The binding site on this target, a DUF6922 domain-containing protein from Flavobacteriales, posed a problem of mixed chemistry. Phenylalanines, a proline and a valine offered nonpolar surface, but they lay among histidines, acids and bases spread over helices and loops. A nanobody had to cover the greasy parts while accommodating charges of both signs. The structures and outcomes described here were all computed, and none was measured in an assay.

Target sequence: MDFEKAYKTIIVRIIEHRKQDEIDKIVHFYGHEKVIKTIRDEIYFLPNYAIDRAIRFFPELKKEEMYCYLNRKDNPYHWI

Starting nanobody: QVQLQESGGGLVQPGGSLRLSCAASGSVDNIYNMGWYRQDPGKGRELVALIYSYGYISYAGSVKGRFTISRDNAKNTVYLEMSSLKPEDTAVYYCNAKQLLDDYDFLNFWGQGTQVTVSS

Co-folded model of the target and the binder:
Amino acid sequence: MDFEKAYKTIIVRIIEHRKQDEIDKIVHFYGHEKVIKTIRDEIYFLPNYAIDRAIRFFPELKKEEMYCYLNRKDNPYHWI
Amino acid sequence: QVQLQESGGGLVQPGGSLRLSCAASGSVDNIYNMGWYRQDPGKGRELVALIYSYGYISYAGSVKGRFTISRDNAKNTVYLEMSSLKPEDTAVYYCNAKQLLDDYDFLNFWGQGTQVTVSS
Repeated sequence: MDFEKAYKTIIVRIIEHRKQDEIDKIVHFYGHEKVIKTIRDEIYFLPNYAIDRAIRFFPELKKEEMYCYLNRKDNPYHWI
Repeated sequence: QVQLQESGGGLVQPGGSLRLSCAASGSVDNIYNMGWYRQDPGKGRELVALIYSYGYISYAGSVKGRFTISRDNAKNTVYLEMSSLKPEDTAVYYCNAKQLLDDYDFLNFWGQGTQVTVSS
């Protein structure tokens, strides 16, 4: 797998499955800034628990600035 | 247990400078990040500056260019050098450390807080 082309999928899987040593590895490979920008600006969907975990790992993330959370504002789940 | 001792707060005029210190003691291994948060009365704590164990530093937009976080590994101490202070920087400043508990969780440790007041 070309890690430079599949970085979104890799980062989503790591955040959802959340071993700390794996997060450290993706930060070392991609760099902190790219990991943060990917989580904030590029990932279309994360479940609520994964959003919370991302913020726990990276406290500079703000839920209200994350694409996956902003995308949820049109989510019909708000009627349930 | 990690104990955090904050110091360096006080009263300063607008445009002035302060240096906050946070000395960590106790079981200080496996700290993932340390940072400074601030709190206005009646509000939650806002992240100000953060330093990760691997050296990456992040700032809140409102303080970028004016505040500098640093760490002295020999002293287990984190500093916040604040310059060009504004009245809106007035708050209680808290030091935080996140220590890895296991692969999935960490413990949060907080200092007692130190008051920074920027007079108008």

Residues are numbered sequentially along each chain, with no antibody scheme. In the starting model, the nanobody's CDR2 and framework L47 covered the target's V27, H32 and F58 to E60, while CDR3 lay against its R18 to Q20, R56, F57 and P59. Every mutation was made in the nanobody, and each mutant was built on and compared with the template, meaning the best design up to that point.

The first mutant was Y32N+Y56L+D103K. Y32, in CDR1, had grazed the target's Q20, I23, D24, F57 and F58, and Y56, in CDR2, had rested on its H32. In CDR3, D103 had shared a main-chain hydrogen bond with target Q20 and sat near the like-charged D21. The mutant ranked worse, and no reliable pose emerged. Losing the aromatic rings may have outweighed any relief of charge repulsion, but the mutations could not be judged separately.

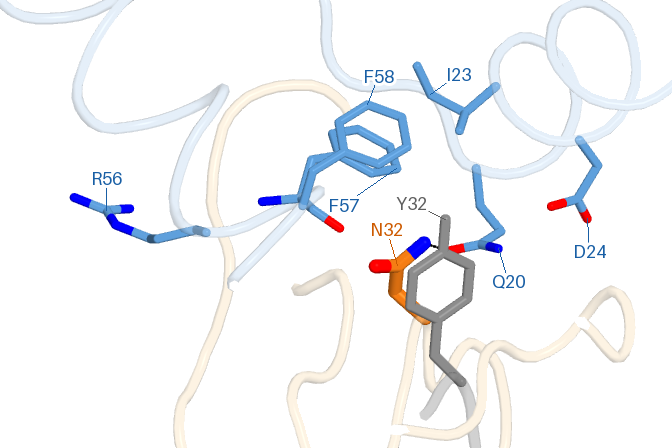
Y32N beside target Q20, I23, D24 and R56 to F58, with the old side chain gray, the new one orange and the target's residues blue. Each close-up shows one of several predicted models, with close polar atoms joined by dashes; the discussion ignores those that don't recur across predictions.

Y52N changed a CDR2 tyrosine that had packed against the target's H32, F58 and E60 and hydrogen-bonded to E60. The modelled interaction got far weaker, and the nanobody could no longer be placed with confidence. Asparagine can hydrogen-bond, but it probably lacked both the reach to E60 and the broad face of the ring.

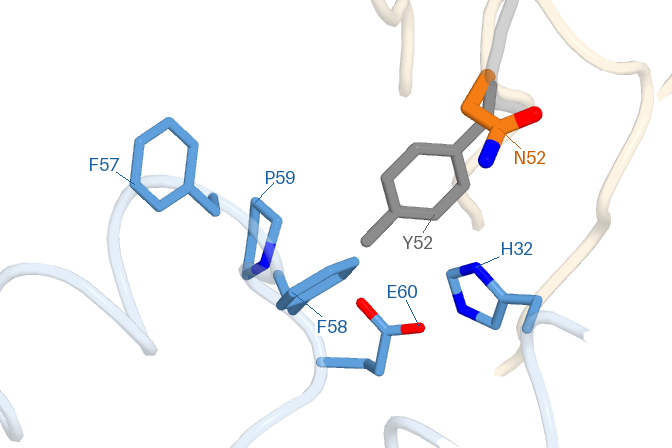
Y52N laid onto the earlier design's pose, with target H32 and F57 to E60.

In L50K+Y56D+Y104F, the CDR2 residues L50 and Y56 had lain on target P59 and H32, respectively, and CDR3's Y104 on target R18 and K19. This combination was predicted to be severely damaging, with no dependable binding geometry. Putting charges where uncharged side chains had packed seemed a likelier cause than removing the hydroxyl of Y104, although neither was tested alone.

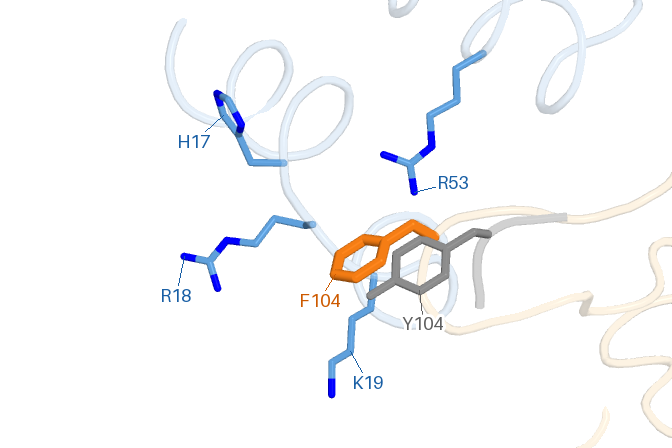
Y104F with target H17, R18, K19 and R53.

L50A shortened the leucine that had covered the target's P59. It scored below the template and left the pose uncertain. A proline ring offers a small hydrocarbon surface, and alanine's methyl group was presumably too short to cover it.

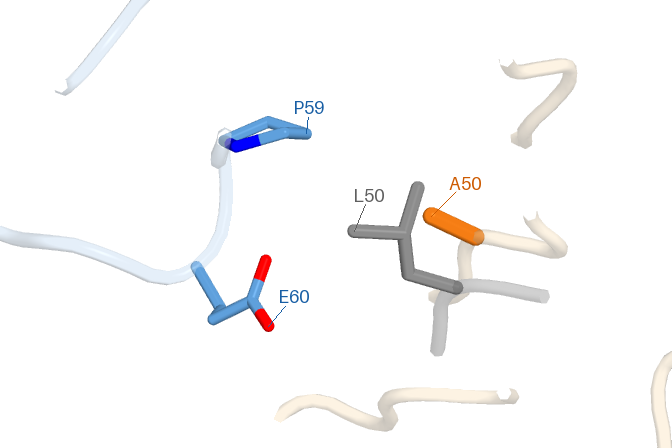
L50A with target P59 and E60.

Y52E put an acid in place of the tyrosine lying against target H32, F58 and E60. The mutant was predicted to bind more weakly, and its orientation was unresolved. A carboxylate could neither replace the ring nor donate a hydrogen bond to E60. Charge repulsion was unlikely to be the whole explanation, since neutral asparagine had fared even worse.

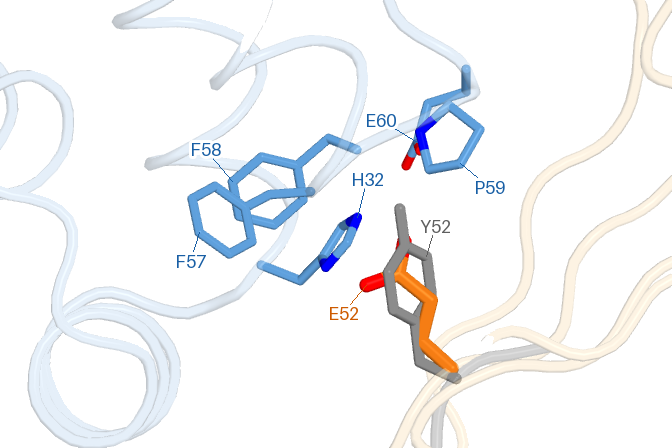
Y52E superimposed on the earlier design's pose, with target H32 and F57 to E60.

V28I added a carbon to a CDR1 residue that had no persistent contact with the target. The ranking was essentially unchanged. Isoleucine also stayed clear of the interface, which probably explained the indifference, and the template kept its valine.

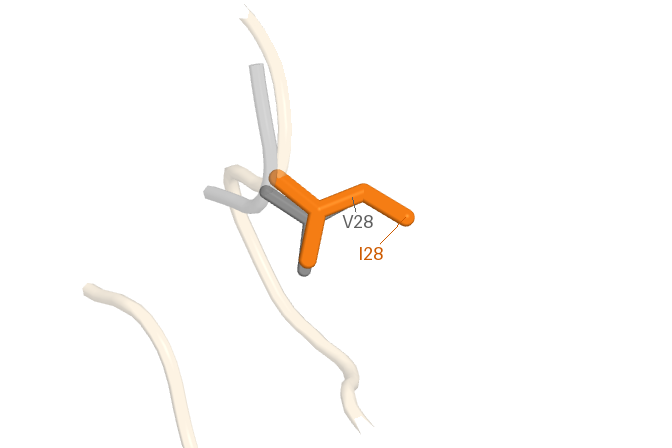
V28I, with no target residue close enough to be drawn.

L50Y+Y54W+L100F enlarged three side chains. L50 had touched target P59, CDR2's Y54 had packed on target V27 and H32 with a hydrogen bond to the histidine, and CDR3's L100 had leaned on target Q20. The result ranked worse and yielded no trustworthy pose. Crowding or the loss of the Y54 hydroxyl could have been responsible, but no single mutation could be blamed.

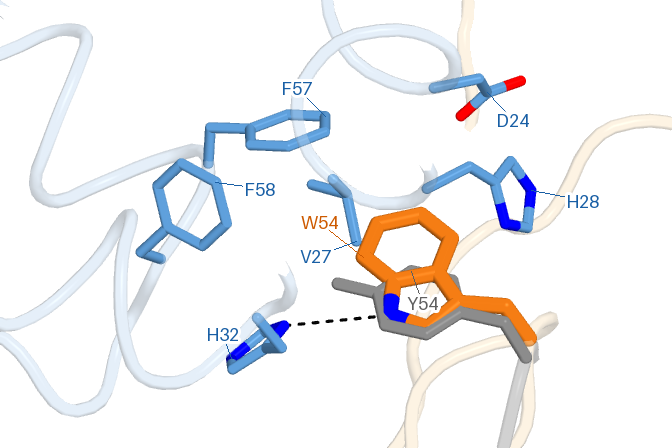
Y54W among target D24, V27, H28, H32, F57 and F58.

Next came L50A+S58A+D105K. Besides the contact of L50 with target P59, this involved the packing of CDR2's S58 on target E60 and a salt bridge from CDR3's D105 to target R56. The modelled interaction got weaker, without a well-defined complex. Lysine would be a poor partner for arginine, but L50A alone had already produced a similar decline, so the cost of the other mutations remained unknown.

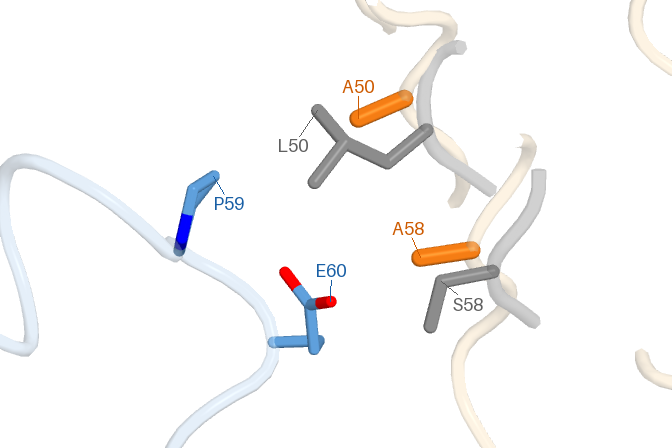
L50A+S58A with target P59 and E60.

Y52W offered a larger aromatic in place of the tyrosine that met target H32 and F58 and hydrogen-bonded to E60. It was predicted to be damaging, and the docking was again ambiguous. Aromatic character alone was apparently insufficient: an indole has a different outline and holds its hydrogen-bond donor in a different place.

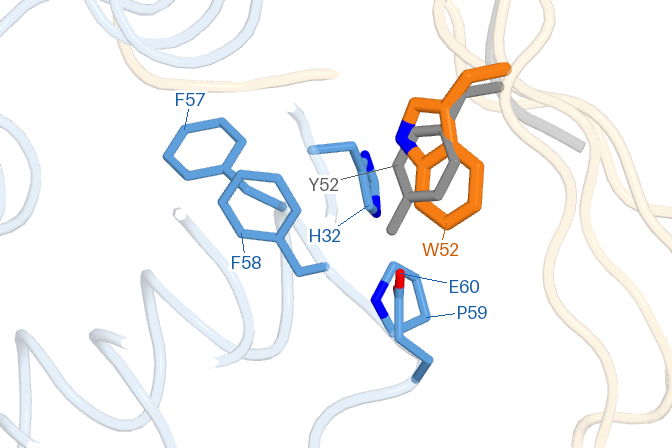
Y52W with target H32 and F57 to E60.

N33T altered a CDR1 asparagine that had only brushed the target's F57 and P59. This mutant scored above the template and replaced it. Threonine made no lasting contact itself, but the nanobody's Y32 gained a hydrogen bond to the backbone of target F57, and its Y52 now also packed on P59. The benefit therefore looked indirect, as though the compact, branched side chain let the neighbouring tyrosines settle closer.

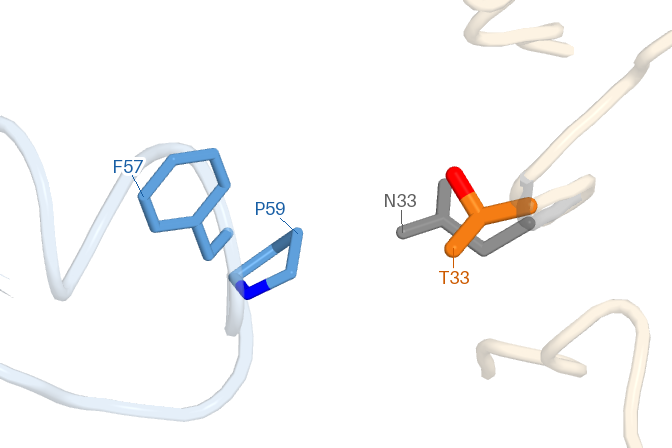
N33T with target F57 and P59.

On this new template, Y52S removed a ring that contacted target H32, F58, P59 and E60, along with its hydrogen bond to E60. The mutant ranked far worse, and no convincing pose was found. Serine kept a hydroxyl, but on a very short stalk. Taken together, the asparagine, glutamate, tryptophan and serine results suggested that the position needed both tyrosine's shape and the donor at its tip.

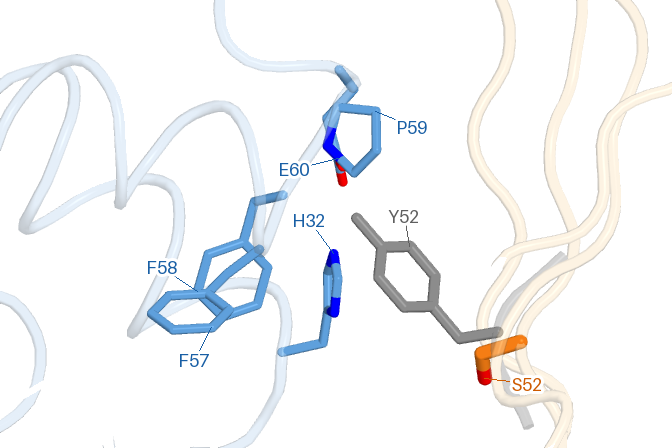
Y52S placed on the earlier design's pose, with target H32 and F57 to E60.

L100R introduced a positive charge in CDR3 where leucine had simply packed against target Q20. It was predicted to bind much more tightly and became the template, with N33T retained. Arginine preserved the packing on Q20, hydrogen-bonded to it and formed a salt bridge with target D24. The backbones of the nanobody's D102 and D105 also gained hydrogen bonds to Q20, while its Y32 lost contact with that residue. Arginine probably suited this polar stretch of helix because its hydrocarbon stem could do the leucine's job while its guanidinium reached partners that leucine could not use.

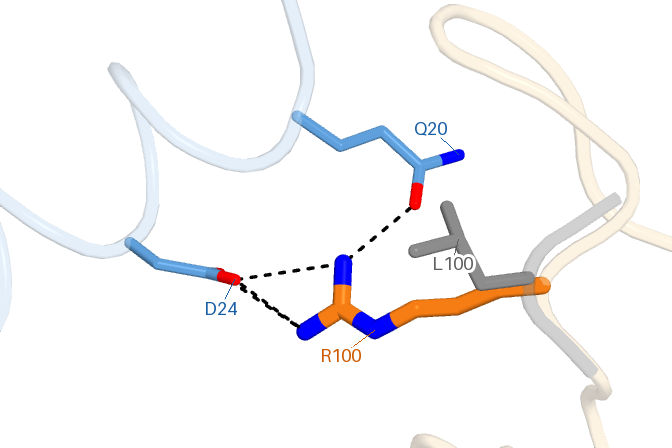
L100R with target Q20 and D24.

V28I was then tried in this background, where the CDR1 valine still had no stable partner on the target. It was predicted to be tolerated, with no real gain, and was not kept. As before, the isoleucine did not engage the target.

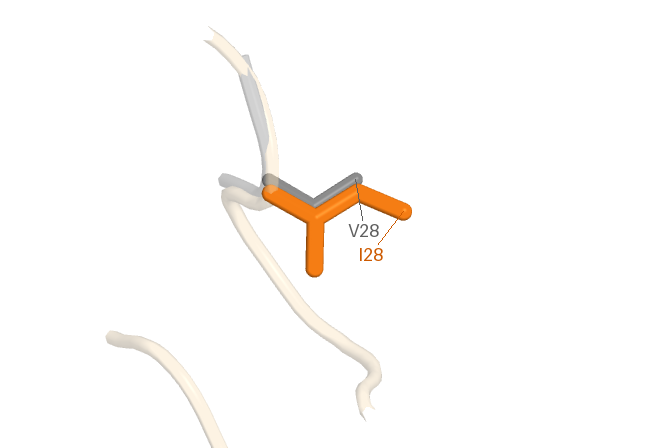
V28I, with no target residue near enough to appear.

Y56F+D102T+Y104R touched both CDR2 and CDR3. By now the nanobody's Y56 packed on target H32 and E33 and hydrogen-bonded to E33, D102 bonded to target Q20 through its backbone, and Y104 lay on target K19. The mutant scored below the template. F56 kept the packing but lost the hydrogen bond, and T102 preserved the backbone bond. R104 gave up the packing on K19 and bonded to the backbone of target H17, bringing its charge close to target R53. The missing hydroxyl at 56 and the repulsion at 104 were both plausible costs.

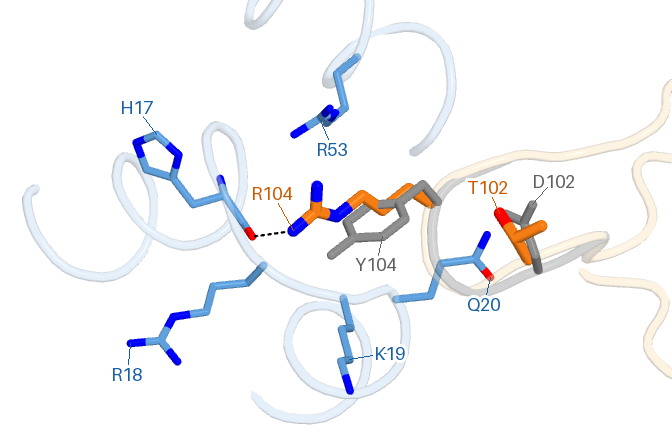
Y104R+D102T with target H17 to Q20 and R53.

In Y32F+Y56L+S58L, the nanobody's Y32 had packed on target F57 and bonded to its backbone, Y56 had engaged target H32 and E33, and S58 had touched target E60. The modelled interaction got much weaker, and the complex lost any well-supported arrangement. Each mutation removed a hydroxyl, so lost hydrogen bonds and extra nonpolar bulk beside E60 were reasonable suspects, though their shares could not be separated.

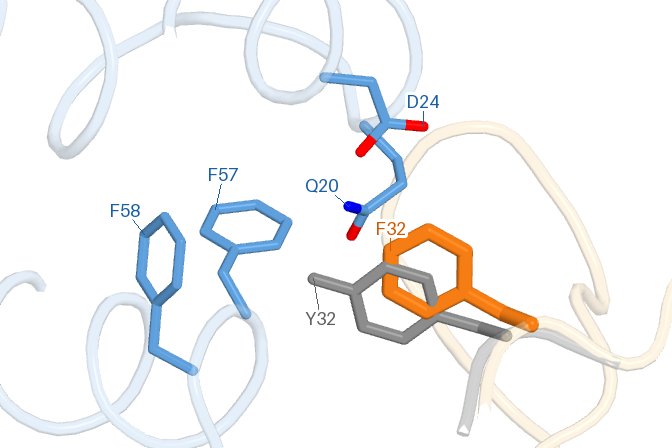
Y32F with target Q20, D24, F57 and F58.

M34E+F106L+N108D combined a CDR1 mutation with two in CDR3. Neither M34 nor N108 had made a regular contact, whereas F106 had packed against target Q20, R56 and F57. The set was predicted to be advantageous, and all three mutations entered the template. D108 formed a salt bridge with target R56. L106 no longer touched Q20, but still packed on R56 and F57 and added a backbone hydrogen bond to R56. E34 stayed out of contact. Meanwhile, the nanobody's K98 exchanged a hydrogen bond to the backbone of R56 for packing on target P59, and its Y104 picked up target R18. A better chemical match around R56 seemed the likely reason, but the credit belonged to the combination.

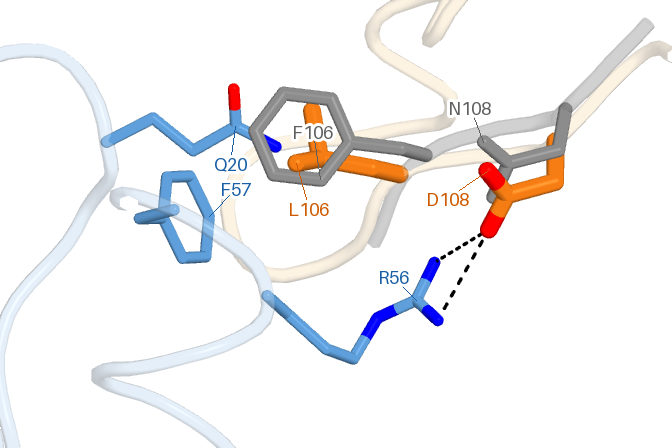
F106L+N108D with target Q20, R56 and F57.

V28I+Y32R+S53N replaced the CDR1 tyrosine that packed on target F57 and bonded to its backbone, together with V28 and CDR2's S53, neither of which had a consistent contact. It ranked about level with the template, which was retained. I28 and N53 remained uninvolved, while R32 reproduced the interactions with F57 and added a salt bridge to target D24. The nanobody's T33, L50 and K98 gained packing on target P59, E60 and R56, respectively, but R100 lost its hold on both Q20 and D24. The two arginines may have competed for the same acid, so that gains and losses cancelled.

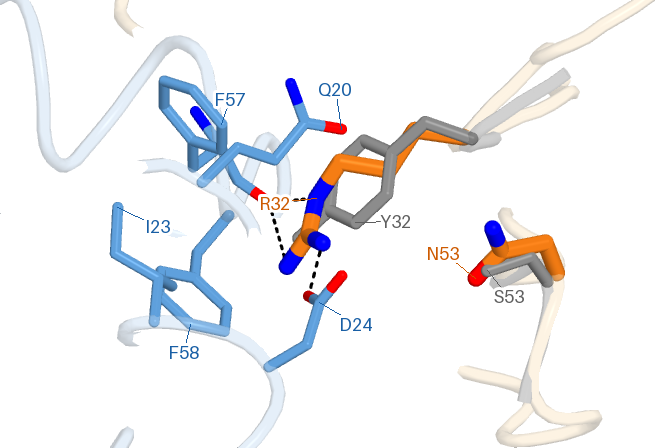
Y32R+S53N with target Q20, I23, D24, F57 and F58.

N30G removed a CDR1 side chain that had not been steadily touching the target. The predicted effect was neutral, and the mutation was not carried forward. Glycine made no sustained contact either, and any added loop flexibility seemed to matter little.

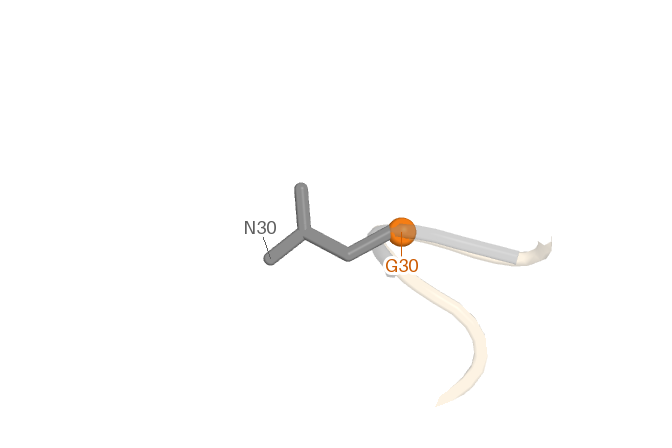
N30G, with no target residue within drawing range.

The best design overall was therefore N33T+M34E+L100R+F106L+N108D. It ranked far better than the starting nanobody, and its interface was predicted with confidence.

Final nanobody: QVQLQESGGGLVQPGGSLRLSCAASGSVDNIYTEGWYRQDPGKGRELVALIYSYGYISYAGSVKGRFTISRDNAKNTVYLEMSSLKPEDTAVYYCNAKQRLDDYDLLDFWGQGTQVTVSS

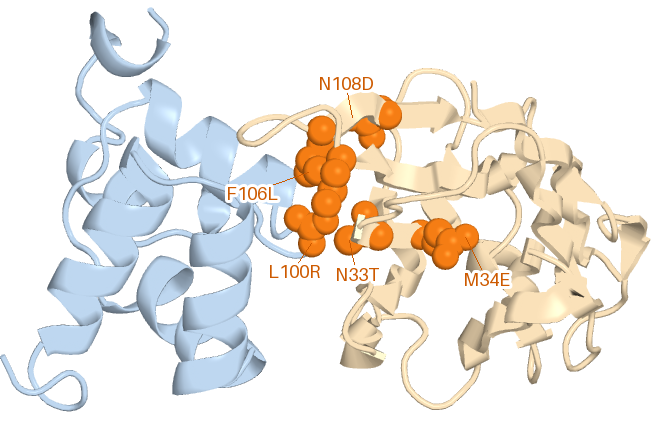
The whole final complex, with the target pale blue, the nanobody pale orange and the side chains that differ from the start as orange spheres.

For the target's surface around H32 and F58 to E60, the predictions favored aromatic and aliphatic packing edged with hydrogen-bond donors. The nanobody's Y52 was the clearest requirement, since all four replacements ranked worse, and leucine at 50 was preferred to alanine over target P59. Y54 and Y56 supplied rings and hydrogen bonds at target H32 and E33, although they were only ever mutated in combinations. Position 32 packed on target F57 and bonded to its backbone as either tyrosine or arginine, and threonine at 33 appeared to help indirectly.

On the CDR3 side, the predictions favored matching charges locally. Arginine at 100 served target Q20 and D24, supported by backbone bonds from 102, 103 and 105 to Q20, while D103 paired with target K19 and Y104 lay on R18 and K19. Leucine at 106 and aspartate at 108 suited target R56 and F57, at least together and alongside E34. The models argued against shrinking L50 or replacing Y52 and, more tentatively, against stripping hydroxyls from the interface tyrosines or placing a positive charge near target R53. A second arginine directed at D24 brought no net predicted gain, and neither did the mutations at the nanobody's noncontacting positions 28 and 30.